User: Which surface does this nanobody cover on the R3H domain of human poly(A)-specific ribonuclease PARN?

Target: KKFIDQVVEKIEDLLQSEENKNLDLEPCTGFQRKLIYQTLSWKYPKGIHVETLETEKKERYIVISKVD

Starting nanobody: EVQLVESGGGVVQPGGSLRLSCAASGFIFSLYAMYWYRQAAGIERELIAAIMLGDEIKYVDSVKGRFTISRDNSENTMYLQMNSLRAEDTGLYYCARLDYDDDDDASPSDFYYSWGQGTLVTVSS

Folding the sequences together gives this model.
Amino acid sequence: KKFIDQVVEKIEDLLQSEENKNLDLEPCTGFQRKLIYQTLSWKYPKGIHVETLETEKKERYIVISKVD
Amino acid sequence: EVQLVESGGGVVQPGGSLRLSCAASGFIFSLYAMYWYRQAAGIERELIAAIMLGDEIKYVDSVKGRFTISRDNSENTMYLQMNSLRAEDTGLYYCARLDYDDDDDASPSDFYYSWGQGTLVTVSS
Repeated sequence: KKFIDQVVEKIEDLLQSEENKNLDLEPCTGFQRKLIYQTLSWKYPKGIHVETLETEKKERYIVISKVD
Repeated sequence: EVQLVESGGGVVQPGGSLRLSCAASGFIFSLYAMYWYRQAAGIERELIAAIMLGDEIKYVDSVKGRFTISRDNSENTMYLQMNSLRAEDTGLYYCARLDYDDDDDASPSDFYYSWGQGTLVTVSS
């Protein structure tokens, strides 16, 4: 199963959840994050908020949340 | 400085063809996903086609089979070949760049785009 397909599956689970408001993806490479952003911009141009954050160890990860 | 300039719009009869160009400058063209949007009067801009990183191409159903997106990285230019045009294709056509750069110190958030000024396509008899 391709990396991006797994990410999309997690986002679909978030969108259907009544209880979960946010999804923190595991830290990943810069190329993987670019792939995520371009895929989400096409699949979910509205309805989500996407943010890249950084841990104290300088690992970057994406957080997706639902837009009210 | 990012610049996007659309051209190739005009007046055409139903069933006709037009080829739009989007000349880009101020960035390394091959490193960005690029999009075509259109806007009819009184309606929000509508995403119609994209060429993604790695040259994966996407179309919305209403233009599949009639429109072809492509790009020439050596010319920093994206194209939209529009065939079998209909009255409902009338509108202002924009190219857009998805503004994302993971190397930037600012944390990227949401989907922001750099836009061109648009080129008008009118399909009428």

Reply: It covers a target helix, from Arg33 to Trp42, and the neighbouring strands around Val50, Thr52 and Arg60. All structures and binding outcomes here are computed predictions, not measurements.

User: Would the binder changes Tyr100Ser, Pro108Leu and Phe111Tyr tighten or loosen the grip?

Reply: Neither, by prediction, so the start remains the running best. Ser100 gives up packing against target Lys34 and Tyr37, and Leu108 trades backbone hydrogen bonds for wider strand contact. Tyr111 adds hydrogen bonds to the target backbone, perhaps offsetting the losses.

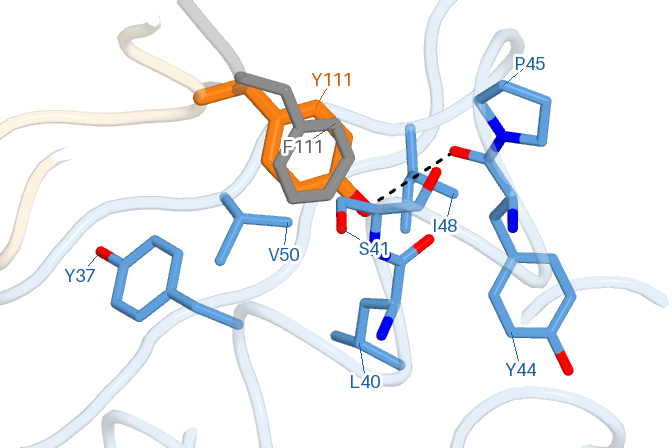
Phe111Tyr is shown with the old side chain gray, the new one orange, and target residues, including Leu40, Ser41 and Tyr44, blue. Each close-up shows one of several predicted models, with close polar atoms joined by dashes; the discussion ignores those that don't recur across predictions.

User: Leu53Ile, Tyr100Asp and Asp110Gly would impair recognition. True?

Reply: Not true; predicted recognition improves, making this the running best. In CDR2, Ile53 keeps leucine's contacts and adds target Phe31. In CDR3, Asp100 replaces ring packing with a salt bridge to target Lys34, while Gly110 loses a hydrogen bond to target His49. No single change can claim the credit.

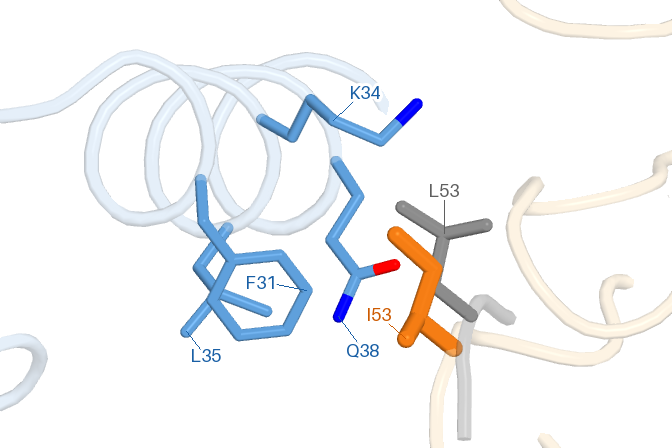
Leu53Ile is shown with target Phe31, Lys34, Leu35 and Gln38.

User: Is binding worse or better with Met52Leu, Lys58His and Pro108Leu?

Reply: Slightly worse, as modelled. Leu52 and His58 keep their predecessors' partners, and Leu108 reaches target Tyr37 and Thr52. However, binder Ala50 and Val60 lose target Trp42, which may outweigh that gain.

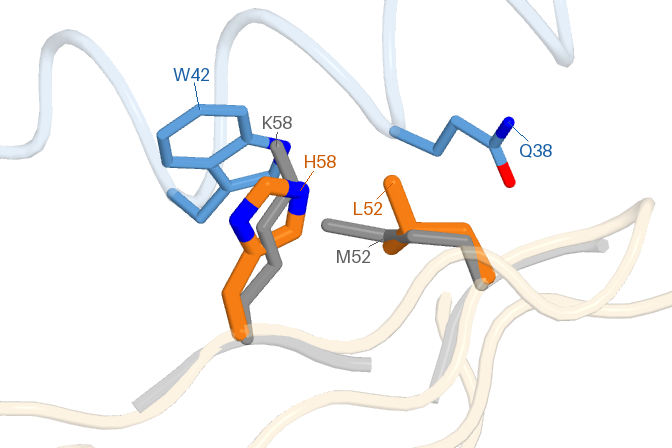
Met52Leu and Lys58His are shown with target Gln38 and Trp42.

User: Would Met52Phe and Asp100Thr tighten or loosen the grip?

Reply: Tighten it slightly, by prediction, and both carry forward. Phe52 retains target Gln38 and Trp42 and adds Thr39, so its broad ring may cover the helix better. Thr100 rests against target Lys34 without the former salt bridge.

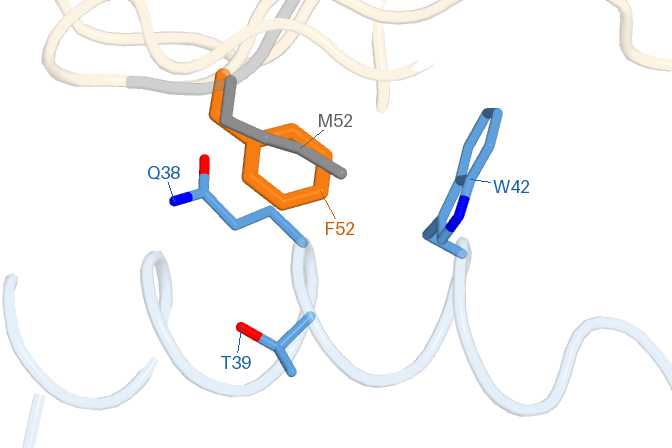
Met52Phe is shown with target Gln38, Thr39 and Trp42.

User: Leu31Asp, Lys58His and Ala106Glu would impair recognition. True?

Reply: Not true; computed recognition stays steady, and the running best stands. In CDR1, Asp31 loses a backbone hydrogen bond to target Lys34, apparently at little cost. His58 still meets target Trp42, and binder position 106 still has no stable partner.

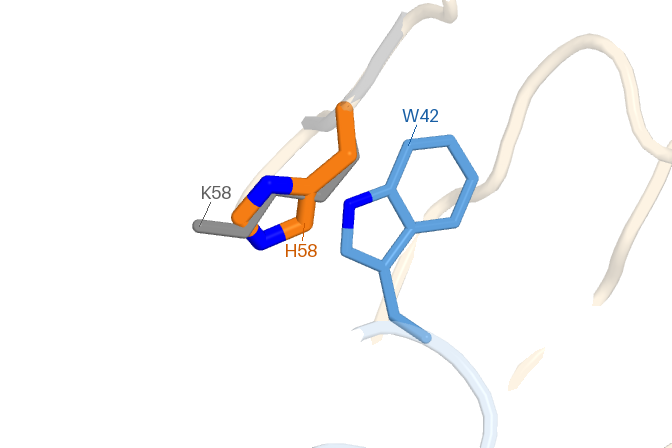
Lys58His is shown with target Trp42.

User: Is binding worse or better with Asp55Gly and Lys58His?

Reply: Neither; predicted binding is about unchanged, so neither is kept. Binder position 55 makes no lasting contact either way, and histidine lies against target Trp42 as lysine does.

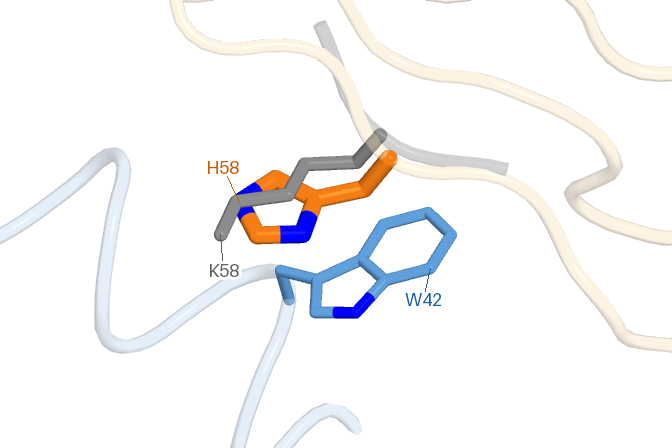
Lys58His appears beside target Trp42.

User: Would Phe52Leu and Phe111Tyr tighten or loosen the grip?

Reply: Loosen it slightly, as modelled. The smaller Leu52 loses target Thr39 and Trp42, while Tyr111 loses target Leu40 and Val50. Reduced hydrophobic packing is a plausible cause.

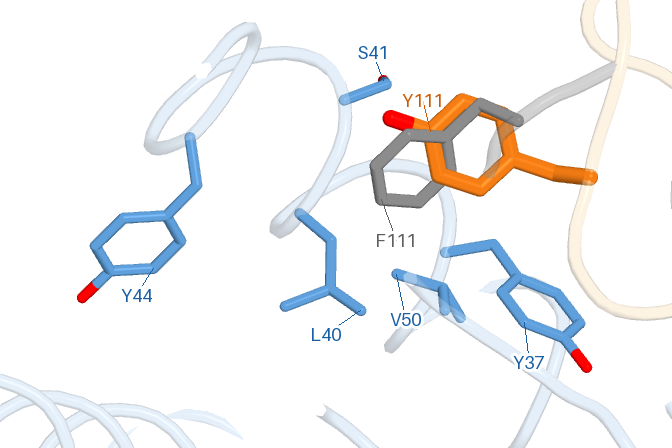
Phe111Tyr is shown near target Tyr37, Leu40 and Val50, with the old binder overlaid on the new pose.

User: Leu31Trp, Lys58Met and Asp102Tyr would impair recognition. True?

Reply: True, predicted recognition suffers. Trp31 and Met58 preserve the earlier contacts, but Tyr102 exchanges a salt bridge to target Arg60 for packing against target Tyr37. Binder Asp101 also loses target Arg33 and Thr52. Binder Asp103 picks up both arginines, seemingly without making up the difference.

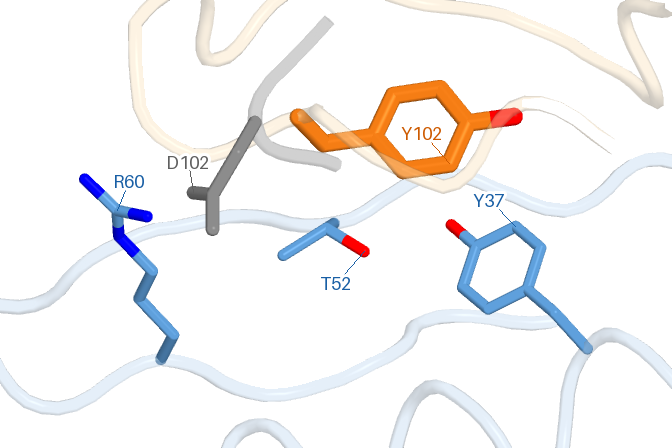
Asp102Tyr is shown with target Tyr37, Thr52 and Arg60.

User: Is binding worse or better with Leu98Arg, Asp102Glu and Phe111Tyr?

Reply: Worse, by prediction, and the pose shifts. In CDR3, Arg98 hydrogen-bonds to target Ser41 but loses Gln38, Glu102 switches from target Arg60 to Lys34, and Tyr111 has no stable contact. A long, charged arginine may fit poorly where leucine lies against the helix.

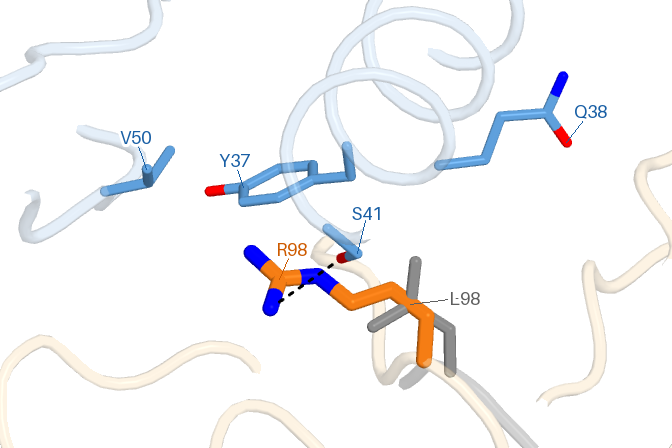
Leu98Arg is shown with target Tyr37, Gln38 and Ser41.

User: Would Phe52His, Ile53Gln and Tyr59Trp tighten or loosen the grip?

Reply: Loosen it greatly, as computed. His52 keeps only target Trp42. Gln53 loses target Phe31, Lys34 and Leu35 and merely grazes Gln38, while Trp59 loses tyrosine's faint contact with target Trp42. Polar residues at binder positions 52 and 53 probably suit this partly hydrophobic face poorly.

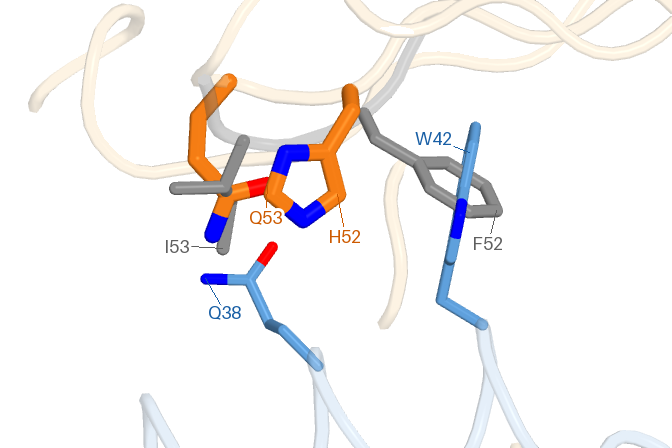
Ile53Gln and Phe52His are shown near target Gln38 and Trp42, with the old binder overlaid on the new pose.

User: Phe52Met, Thr100Tyr and Phe111Tyr would impair recognition. True?

Reply: True, recognition is expected to weaken. Tyr100 adds target Gly30 and Arg33, and Tyr111 hydrogen-bonds to the target backbone. But Met52 loses target Thr39, and binder Asp101 loses target Arg33 and Thr52, which may matter more.

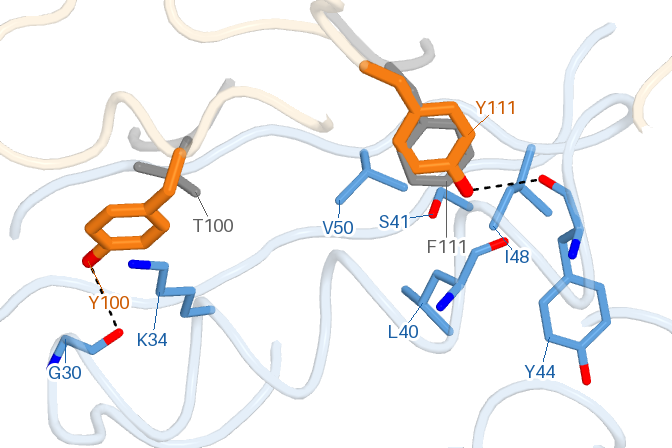
Phe111Tyr and Thr100Tyr are shown with target Gly30, Lys34, Leu40 and Tyr44.

User: Is binding worse or better with Phe52Met, Ile57Lys and Gly110Asp?

Reply: Worse, as modelled. Met52 loses target Thr39, binder position 57 still has no stable partner, and Asp110 gains hydrogen bonds to target His49 and Val50. These contacts do not clearly explain the decline.

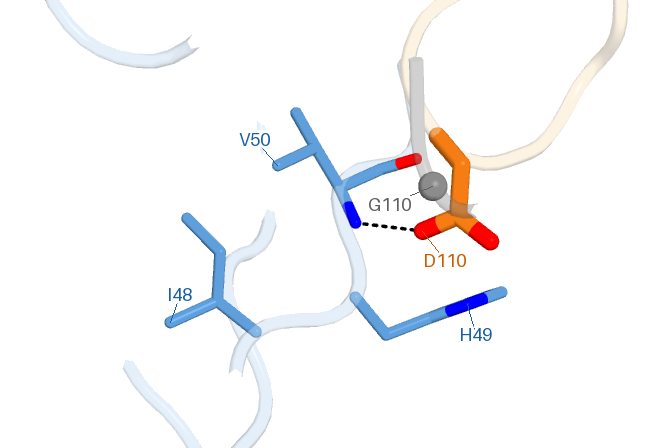
Gly110Asp is shown with target Ile48, His49 and Val50.

User: Would Leu31Asp, Phe52Leu and Phe111Tyr tighten or loosen the grip?

Reply: Loosen it, by prediction. Asp31 loses the backbone hydrogen bond to target Lys34, Leu52 loses target Thr39 and Trp42, and Tyr111 loses target Leu40. These losses along the helix may add up.

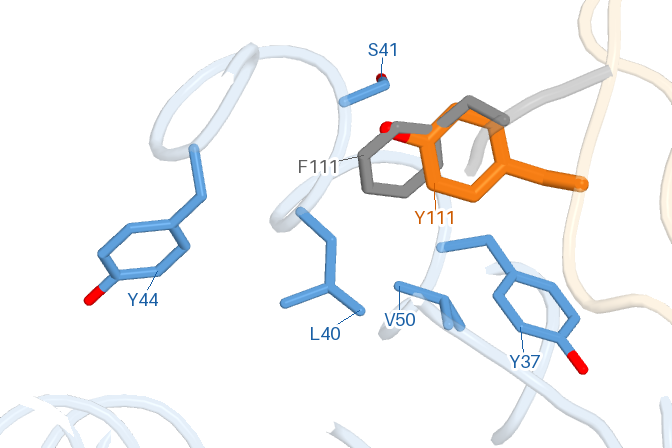
Phe111Tyr is shown near target Tyr37, Leu40 and Ser41, with the old binder overlaid on the new pose.

User: Ile57Thr, Ala106Asp and Ser107Leu would impair recognition. True?

Reply: Not true; predicted recognition improves, and this variant becomes the running best. In CDR3, Leu107 settles against target Thr52, Leu53 and Arg60, where serine has no lasting contact. Binder positions 57 and 106 stay unengaged, so the new packing is the likeliest explanation, though no variant isolates it.

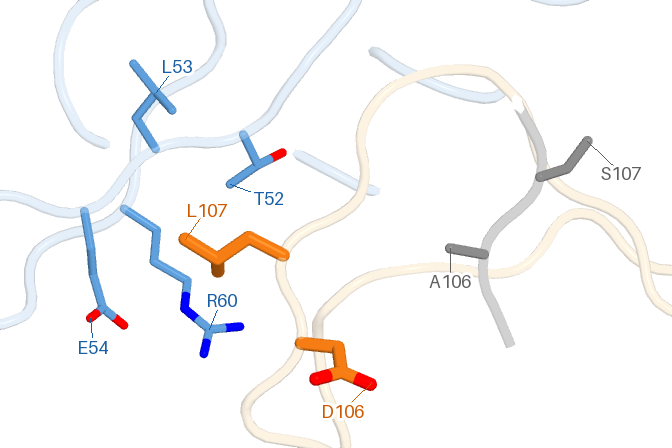
Ser107Leu and Ala106Asp are shown with target Thr52, Leu53 and Arg60, the old binder overlaid on the new pose.

User: Is binding worse or better with Lys58His and Pro108Leu?

Reply: Neither; computed binding is about the same, and the running best stands. His58 keeps target Trp42. Leu108 retains the backbone hydrogen bond to target Thr52 while moving its packing to target Tyr37, apparently an even trade.

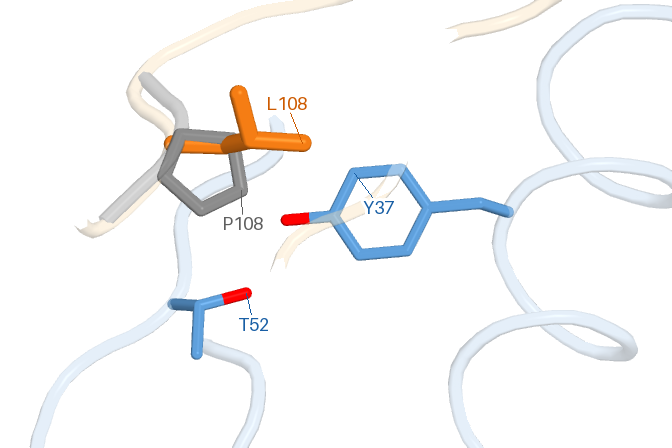
Pro108Leu is shown with target Tyr37 and Thr52.

User: Which design is best overall?

Reply: The one carrying Met52Phe, Leu53Ile, Ile57Thr, Tyr100Thr, Ala106Asp, Ser107Leu and Asp110Gly. Its predicted binding is far better than the start's, with moderate confidence in the modelled interface.

Final nanobody: EVQLVESGGGVVQPGGSLRLSCAASGFIFSLYAMYWYRQAAGIERELIAAIFIGDETKYVDSVKGRFTISRDNSENTMYLQMNSLRAEDTGLYYCARLDTDDDDDDLPSGFYYSWGQGTLVTVSS

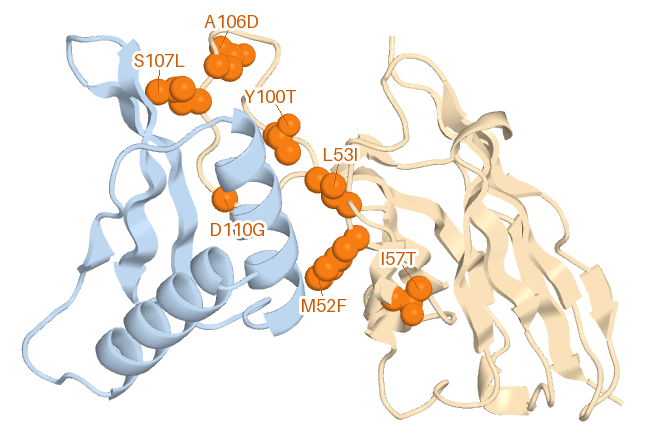
The final complex shows the target pale blue, the binder pale orange, and side chains differing from the start as orange spheres.

User: What does this target want from a binder?

Reply: The predictions favor hydrophobic cover for the target helix: binder Phe52 over Gln38, Thr39 and Trp42, binder Ile53 beside Phe31 and Leu35, and binder Leu98 and Phe111 around Tyr37 and Ser41. Along the strands, they favor binder Leu107 against target Thr52 and Leu53, with backbone hydrogen bonds from binder Pro108 and Gly110. Acidic CDR3 residues, notably Asp101, complement target Arg33 and Arg60, while a compact residue at binder position 100 meets target Lys34.

They disfavor polar replacements at binder positions 52 and 53 together, smaller side chains at 52, and the variants with Arg98 or a replaced Asp102. Binder Tyr111 appears in no improved variant, even when it adds hydrogen bonds, whereas His58 seems tolerated. Because the changes come in groups, each single-position preference remains an inference.